User: The target is a cupin domain-containing protein: MQITRSSVATVKGPADWFTGDVYIDAVAAAPDPSRVSANLVHFMPGARTHWHRHPLSQTVFVTEGVGLCQRRGGPVEVIRPGDRVLFEAYEEHWHGAAPDRLMVHLAINEGDEHHAVVHWGEPVTDDEYRAEPAG

The starting minibinder is: MVEYRRRVTIRGKEATVEVESDGEVTTSNPELEVKLLELPVAVLVTDEEGTVYFFPLSSFEEVSQ

This is the structural model for those sequences.
Amino acid sequence: MQITRSSVATVKGPADWFTGDVYIDAVAAAPDPSRVSANLVHFMPGARTHWHRHPLSQTVFVTEGVGLCQRRGGPVEVIRPGDRVLFEAYEEHWHGAAPDRLMVHLAINEGDEHHAVVHWGEPVTDDEYRAEPAG
Amino acid sequence: MVEYRRRVTIRGKEATVEVESDGEVTTSNPELEVKLLELPVAVLVTDEEGTVYFFPLSSFEEVSQ
Repeated sequence: MQITRSSVATVKGPADWFTGDVYIDAVAAAPDPSRVSANLVHFMPGARTHWHRHPLSQTVFVTEGVGLCQRRGGPVEVIRPGDRVLFEAYEEHWHGAAPDRLMVHLAINEGDEHHAVVHWGEPVTDDEYRAEPAG
Repeated sequence: MVEYRRRVTIRGKEATVEVESDGEVTTSNPELEVKLLELPVAVLVTDEEGTVYFFPLSSFEEVSQ
């Protein structure tokens, strides 16, 4: 049993992976042979990930604010506290905060047998980001 | 001084990743970017194609002095 106290220093997400201001608190890094990791990710209004995909899966559980997500070829979807999104293996996607609200979510990632967790792609353009959400 | 060491294979190429007692992280492959995450302690490796690999420190060998 390992307890990590809440006084952990927050890390700013790098511009190579995010547009806008994103702040990350580490939650879990399971020891071998597990390859699960988890982070609490804080998106400031308008901030979002670049397009990316995972060799396995990513689960996003929204805890605060209003978020947006989209898979490649799909519509932009609105996500709210309590919503959970499973991004499937190699499904290119992005997620972030709405233009006028922050968003916080837990992200649960799986590393493959080579420890790869994510393949980062291009920034999400303003036109892609501002596309009318479904429904 | 080096406290932890792990051999990794990234895109078919072997490299060594070392963590020093002051928290500095180095690698034998200069094309890789390495970064120590504090709590939970892990090393992130990023290759030239933007793939990120996650190695918890518990997967490293402790270096004898």

The structures and binding effects discussed here, however plausible, are computed rather than measured.

How does Y53R alter the way the binder recognises the target?

Model: Binder Tyr53, in strand 6, has no assignable contacts, because the starting design has no reliable placement on the target. Predicted recognition worsens. The arginine mutant cannot be placed either, so contacts offer no explanation. The starting design remains the reference, the best so far, on which each new mutant is built.

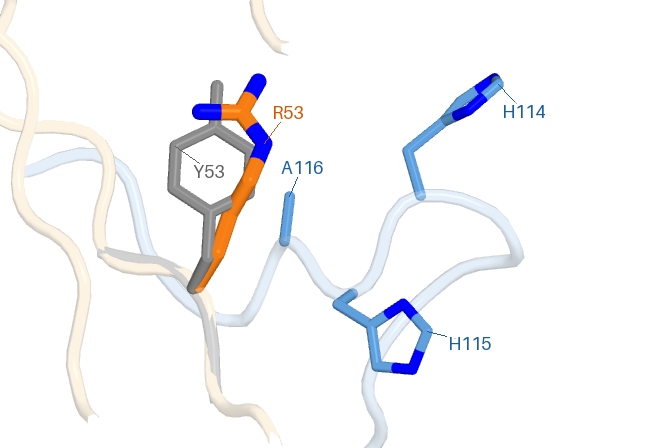
Y53R near target His114, His115 and Ala116, with the old side chain gray, the new one orange and target residues blue. Only one of the repeated predictions is pictured each time, with dashes for its possible hydrogen bonds; only those that persist from model to model count as bonds in the text.

User: Does F55A lose or gain affinity relative to the reference?

Model: Binder Phe55, also in strand 6, has no known partners yet. The mutant loses predicted affinity and is set aside. Its position on the target is still uncertain, which leaves the cause open.

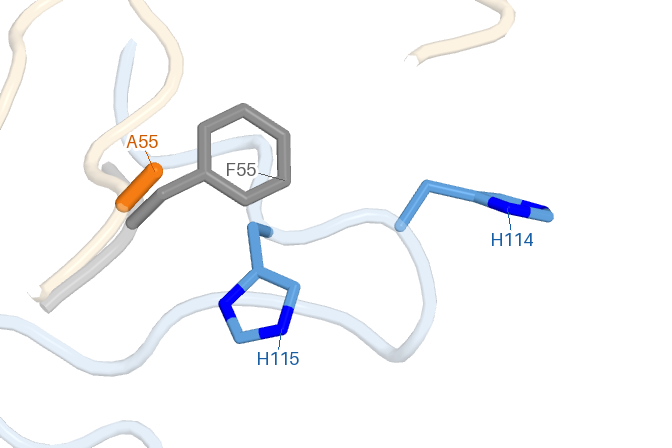
F55A near target His114 and His115.

User: Does L37M/F54L/E62R reduce the binder's affinity for the target?

Model: Binder Leu37 is in strand 4, Phe54 in strand 6 and Glu62 in a loop, all without defined contacts. No, the swaps raise predicted affinity, and this becomes the reference.

The binder now has a credible pose. Met37 rests against target Ala26, Leu54 makes a backbone-to-backbone hydrogen bond with target His115, and Arg62 has no lasting partner. The backbone bond suggests that strand 6 pairs with a target strand, but no single swap can take the credit.

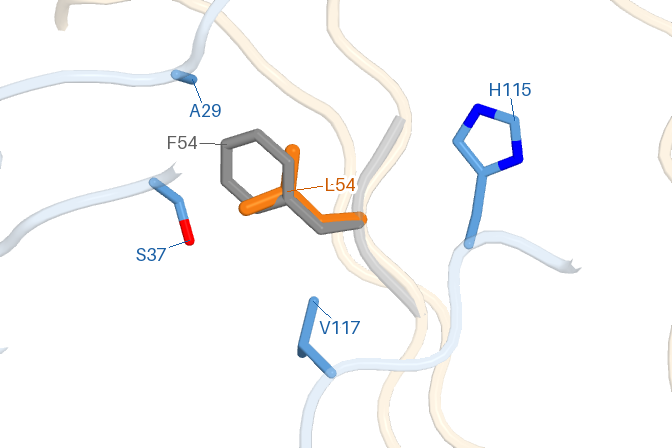
F54L among target Ala29, Ser37, His115 and Val117.

User: Does E38N tend to improve or spoil binding?

Model: Binder Glu38, in strand 4, only grazes target Ala26. The swap tends to improve predicted binding and is kept. Asn38 sits against Ala26 and hydrogen-bonds to target Asn39. A short, neutral amide probably suits this spot better than a longer, charged carboxylate, which is costly to remove from water.

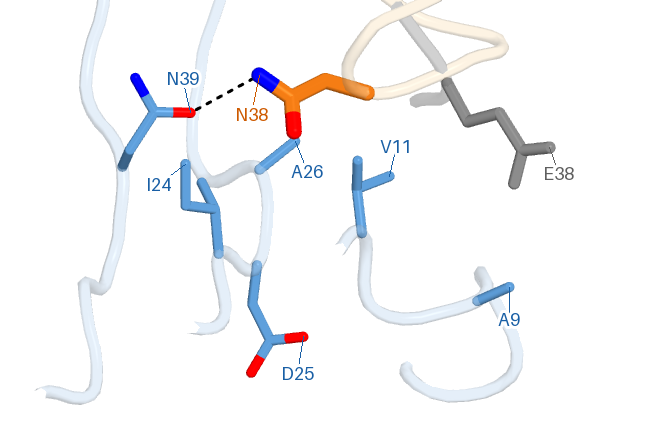
E38N near target Val11, Ala26 and Asn39.

User: Binder Leu54 touches target Ser37 and Val117, besides its backbone bond to His115. Describe the predicted binding consequence of L54Y, then explain.

Model: Decline. Tyr54 keeps those contacts and adds target Ala29, but binder Pro56 loses its hold on target Ala29 and Ala30. The larger ring may gain its contact by displacing a neighbour. Leu54 stays.

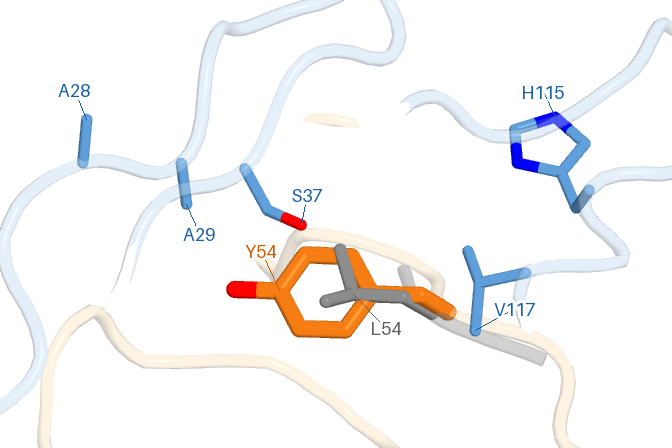
L54Y among target Ala29, Ser37, His115 and Val117.

User: Does E49Y/P56F give the target a stronger partner than the reference?

Model: Binder Glu49, in a loop, brushes target Trp120, while Pro56, in strand 6, lies against target Ala29 and Ala30. No, the predicted partner is weaker, and neither swap is kept. The mutant cannot be placed with confidence. Phenylalanine may be too bulky for the proline's site, though Tyr49 could also be responsible.

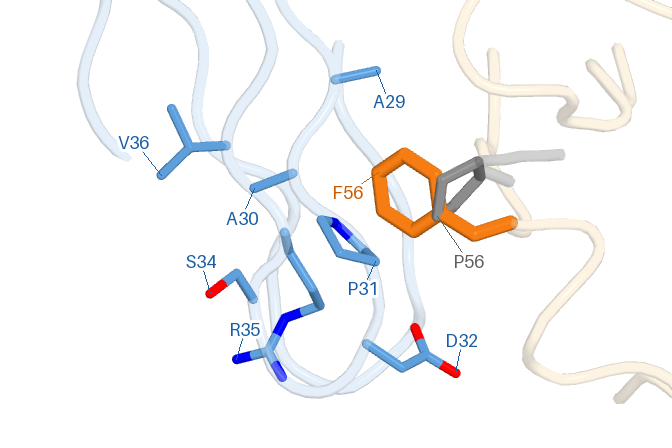
P56F near target Ala29, Ala30, Pro31 and Arg35.

User: How does P56T/S59E alter recognition of the target?

Model: Binder Pro56 rests on target Ala29 and Ala30, and loop residue Ser59 just reaches target Asp32. Modelled recognition worsens, so the reference stands. No dependable pose emerges. Threonine lacks proline's rigid ring, and glutamate could repel Asp32, but these possible causes cannot be separated.

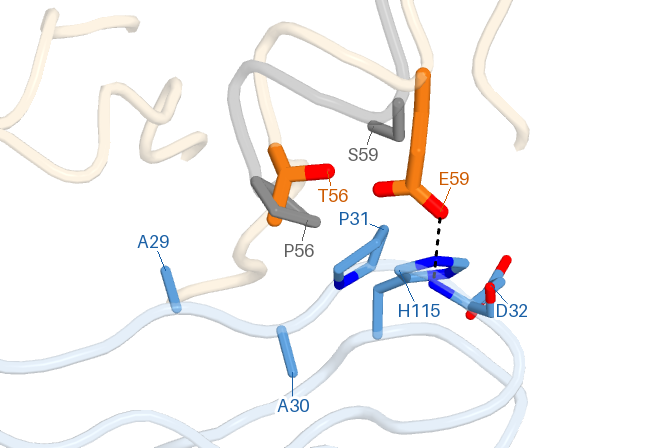
P56T/S59E near target Ala29, Ala30, Pro31 and Asp32.

User: Does L44P lose or gain affinity against the reference?

Model: Binder Leu44, in strand 5, contacts target Trp17. The mutant gains predicted affinity and becomes the reference.

Pro44 itself makes no persistent contact. However, binder Leu36 now meets target Val11 and Trp17, binder Val41 reaches target Ala28, and binder Glu33 is no longer near the like charge of target Asp16. Proline usually disturbs a strand, so the benefit is probably indirect, through a shift in how the binder sits.

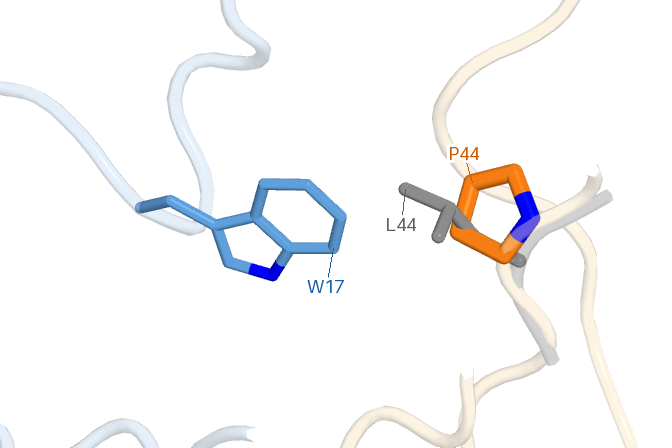
L44P beside target Trp17.

User: Does V41L reduce the binder's affinity?

Model: Binder Val41, in a loop, touches target Thr4, Ala28 and Ala29. No, computed affinity rises, and the swap is carried forward. Leu41 keeps Thr4 and Ala28 and exchanges Ala29 for Ala26. Its greater reach plausibly fits this patch of small side chains more snugly.

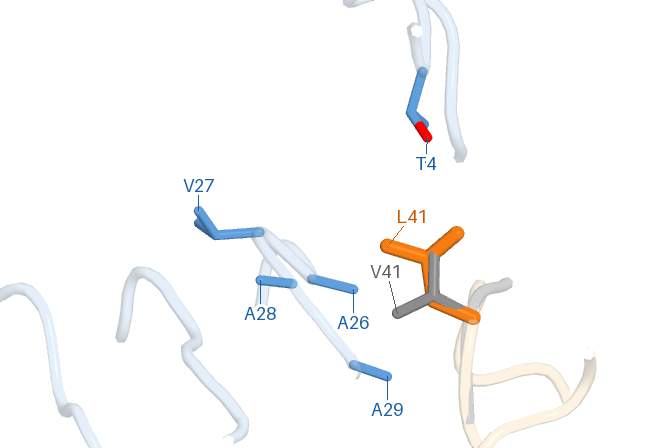
V41L near target Thr4, Ala26, Ala28 and Ala29.

User: Does L41I tend to improve or spoil binding?

Model: Binder Leu41 covers target Thr4, Ala26 and Ala28. The swap tends to spoil predicted binding, so leucine stays. Ile41 touches Ala26, Ala28 and Ala29 but misses Thr4, and binder Pro40 loses target Ala26. Isoleucine and valine both branch next to the backbone and both trail leucine, suggesting that shape matters here beyond hydrophobicity.

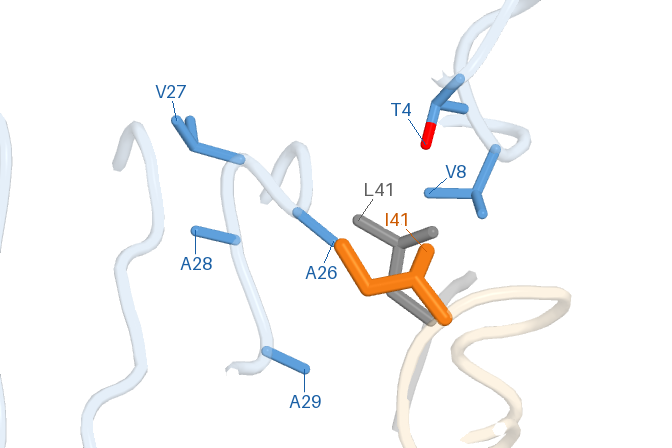
L41I near target Thr4, Ala26, Ala28 and Ala29.

User: Binder Asn38 now skims target Val11, strand 6 residue Thr51 touches and hydrogen-bonds to target His119, and Leu54 engages target His115 and Val117. In a word or two, what is the predicted binding consequence of N38Y/T51E/L54K?

Model: Steep decline. Tyr38 finds no stable partner, and Glu51 lies against target Ala116 and His119 without the hydrogen bond. Lys54 retains the His115 backbone bond and the Val117 contact. The missing bond and a charge beside nonpolar Val117 may both hurt, but no swap is isolated. All three are dropped.

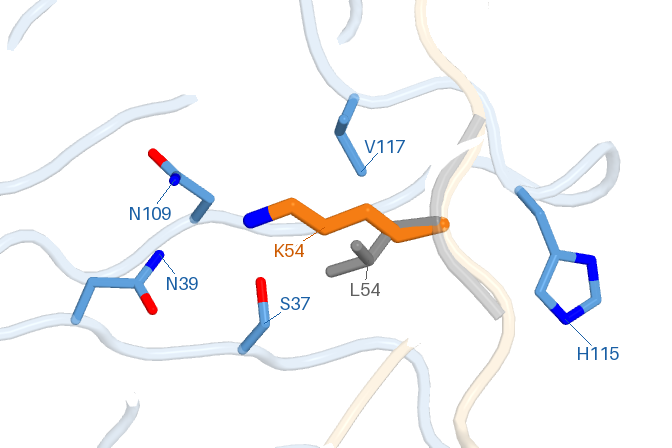
L54K among target Ser37, Asn39, His115 and Val117.

User: Does K35A/E49L give the target a stronger partner?

Model: Binder Lys35, in strand 4, lies against target Asp16 and Trp17 and forms a salt bridge with Asp16, while Glu49 hardly reaches target Trp120. No, a weaker partner is predicted, and the reference is unchanged.

Ala35 keeps only Trp17, Leu49 has no regular contact, and binder Leu36 loses target Val11. Losing the salt bridge is a likely cost, although the second swap may contribute.

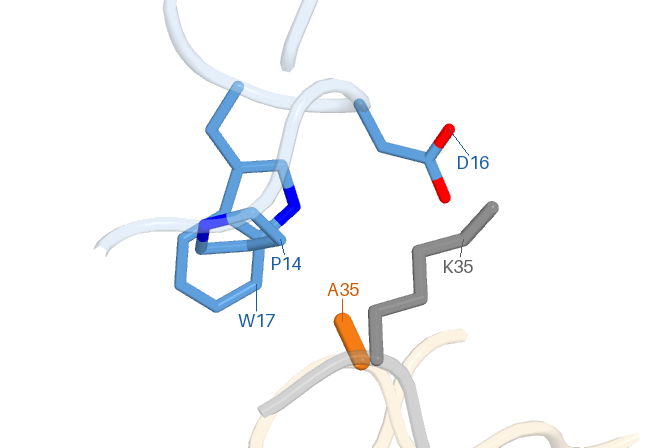
K35A near target Pro14, Asp16 and Trp17.

User: How does E20Y/L41G/L54P change the way the binder recognises the target?

Model: Binder Glu20, in strand 2, has no consistent contact. Leu41 covers target Thr4, Ala26 and Ala28, and Leu54 touches target Val117 and bonds to the His115 backbone. Predicted recognition worsens greatly, and the mutant is discarded.

It has no trustworthy pose. Glycine removes a hydrophobic side chain, and proline lacks the backbone NH used in strand pairing. Either could be damaging, and an effect of Tyr20 cannot be excluded.

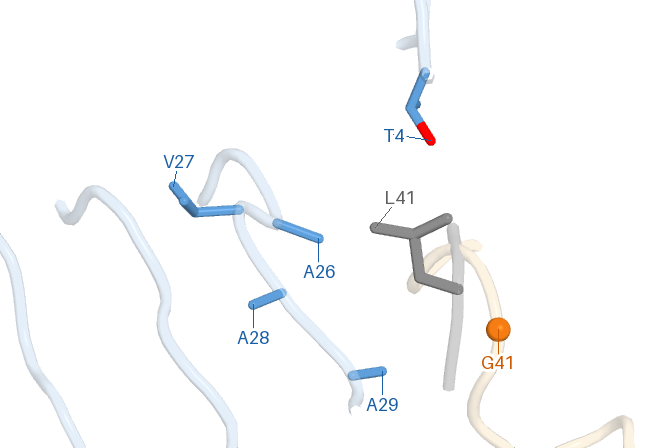
L41G near target Thr4, Ala26 and Ala28.

User: Does F55D lose or gain affinity relative to the reference?

Model: Binder Phe55 now leans on target His115. The mutant loses a great deal of predicted affinity, so Phe55 stays. With aspartate, the binder has no clear placement. Since alanine also fares worse in the starting design, the large nonpolar ring probably matters, whether for covering His115 or for supporting the binder's fold.

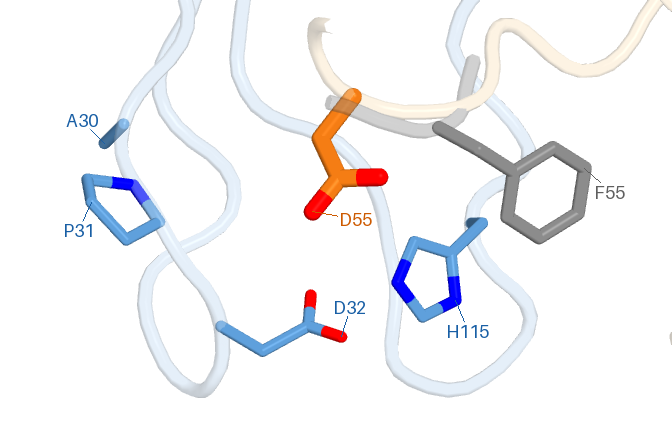
F55D laid onto the earlier design's pose, near target Pro31, Asp32 and His115.

User: Does L36V reduce affinity for the target?

Model: Binder Leu36, in strand 4, contacts target Val11 and Trp17. Yes, it reduces expected affinity and is not kept. Binder Val36 makes only glancing contact with Val11 and none with Trp17, so it seems too short to span these hydrophobic residues.

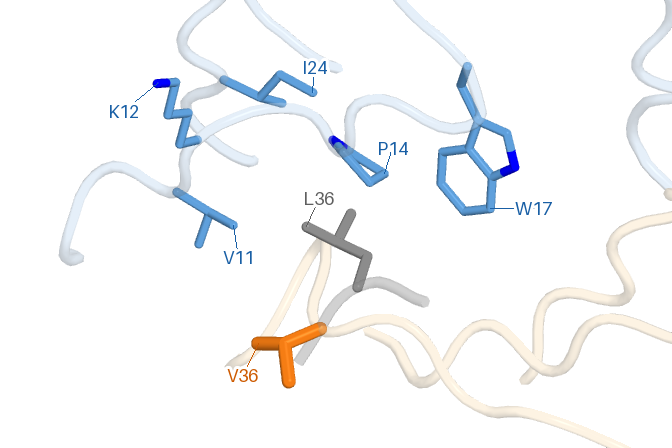
L36V near target Val11, Pro14 and Trp17.

User: Does T27H/P44L tend to improve or spoil binding?

Model: Neither binder Thr27, in strand 3, nor Pro44 is in sustained contact with the target. The pair tends to improve predicted binding and becomes the reference.

His27 has no steady partner either, while the restored Leu44 meets target Trp17 again. Binder Met37 gains Trp17, binder Leu39 gains target Val11, and the Leu54 backbone adds a hydrogen bond to target His115. Meanwhile, binder Lys35 stops packing against target Asp16 and Trp17, and Leu36 leaves Val11.

This reverses an earlier favourable swap. Leucine may fit differently now that Leu41 is present, or His27 may help indirectly, but the contacts do not settle it.

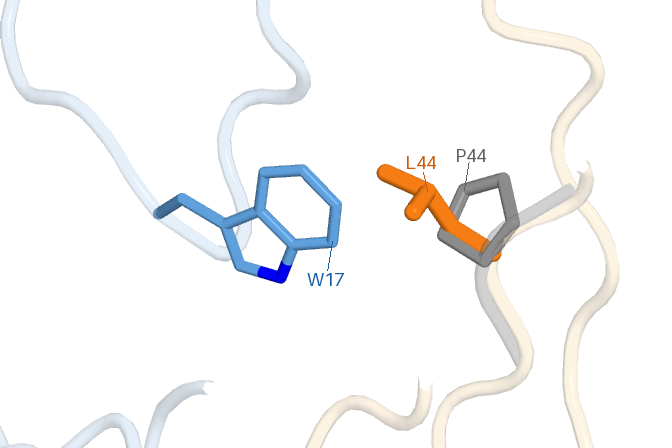
P44L beside target Trp17.

User: Binder Leu41 now spans target Thr4, Ala26, Val27 and Ala28, Ala42 in strand 5 grazes target Ala29, and Phe55 touches target His115. In a word or two, what is the predicted binding consequence of L41K/A42Q/F55M?

Model: Sharp decline. No convincing pose remains, and the reference stands. Lysine would bring charge to a largely nonpolar patch, glutamine adds polar bulk, and methionine removes the ring beside His115. Their separate shares are unknown.

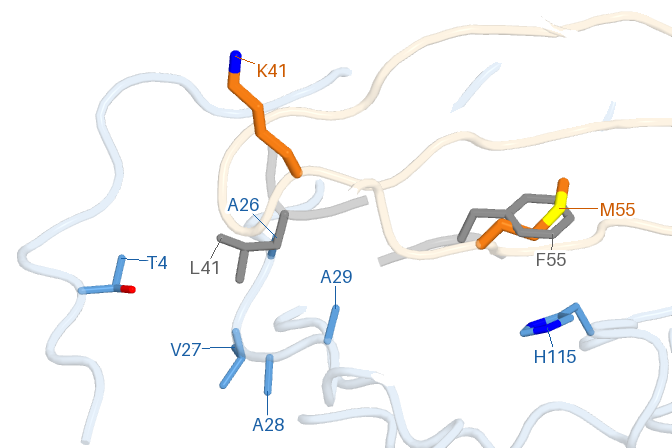
L41K/F55M near target Thr4, Ala26, Ala28 and His115.

User: Does P40Y/P56Y give the target a stronger partner than the reference?

Model: Binder Pro40, in a loop, touches target Val8 and Val11, and Pro56 lies along target Ala29, Ala30 and Pro31. No, the predicted partner is far weaker, and both prolines stay.

Tyr40 contacts target Ala9 and Val11. Tyr56 contacts target Ala29, Ala30, Arg35 and Val36, and hydrogen-bonds to the backbone of the latter two. These contacts do not explain the drop. The prolines may hold a backbone shape that the interface needs.

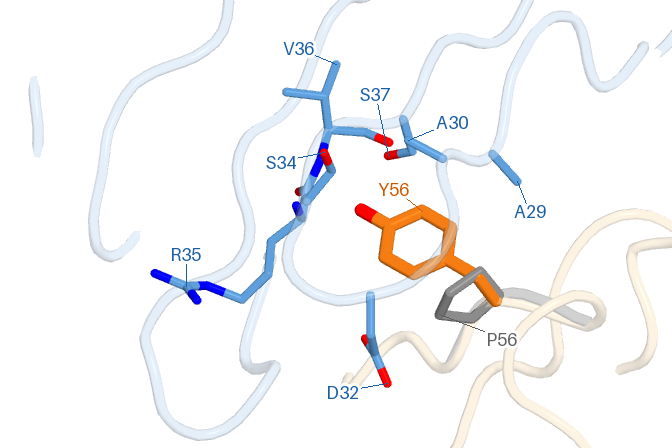
P56Y near target Ala29, Ala30, Arg35 and Val36.

User: Which design is best overall?

Model: The one carrying T27H/L37M/E38N/V41L/F54L/E62R, with Leu44 restored. It is predicted to bind far better than the start, and its modelled interface is confident. Its sequence is: MVEYRRRVTIRGKEATVEVESDGEVTHSNPELEVKLMNLPLAVLVTDEEGTVYLFPLSSFERVSQ

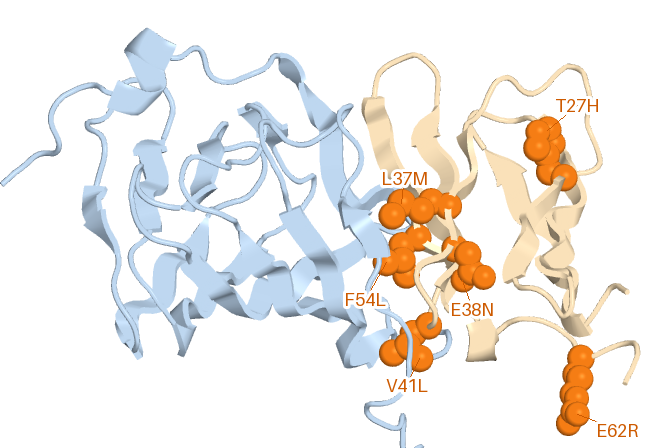
The whole final complex, with the target pale blue, the binder pale orange and side chains that differ from the start as orange spheres.

User: What does this target want from a binder?

Model: The predictions favour a strand paired with the target's stretch from His115 to Trp120, through the backbones of binder Gly50, Val52 and Leu54. Along it, they favour a small hydrogen-bonding side chain, Thr51, at target His119, leucine over tyrosine at 54, and aromatic rings at 53 and 55 against target His115.

They also favour well-fitted hydrophobic side chains. Binder Leu41 covers target Thr4 and Ala26 to Ala28. Binder Met37, Leu44 and Val52 gather around target Trp17, though the evidence at 44 is mixed. Binder Leu39 and Pro40 meet target Val11, and compact Pro56 lies on target Ala29 to Pro31. Leucine is preferred to valine at 36, and asparagine to glutamate at 38. Positive charges complete the modelled interface, with binder Arg6 and Lys35 forming salt bridges to target Asp32 and Asp16, respectively.

Single swaps argue against valine or isoleucine at 41, arginine at 53, and alanine or aspartate at 55. Less certainly, combined swaps argue against charge at 41, 51 or 54, glycine at 41, proline at 54, removing Lys35, and replacing Pro40 or Pro56 with bulky aromatics.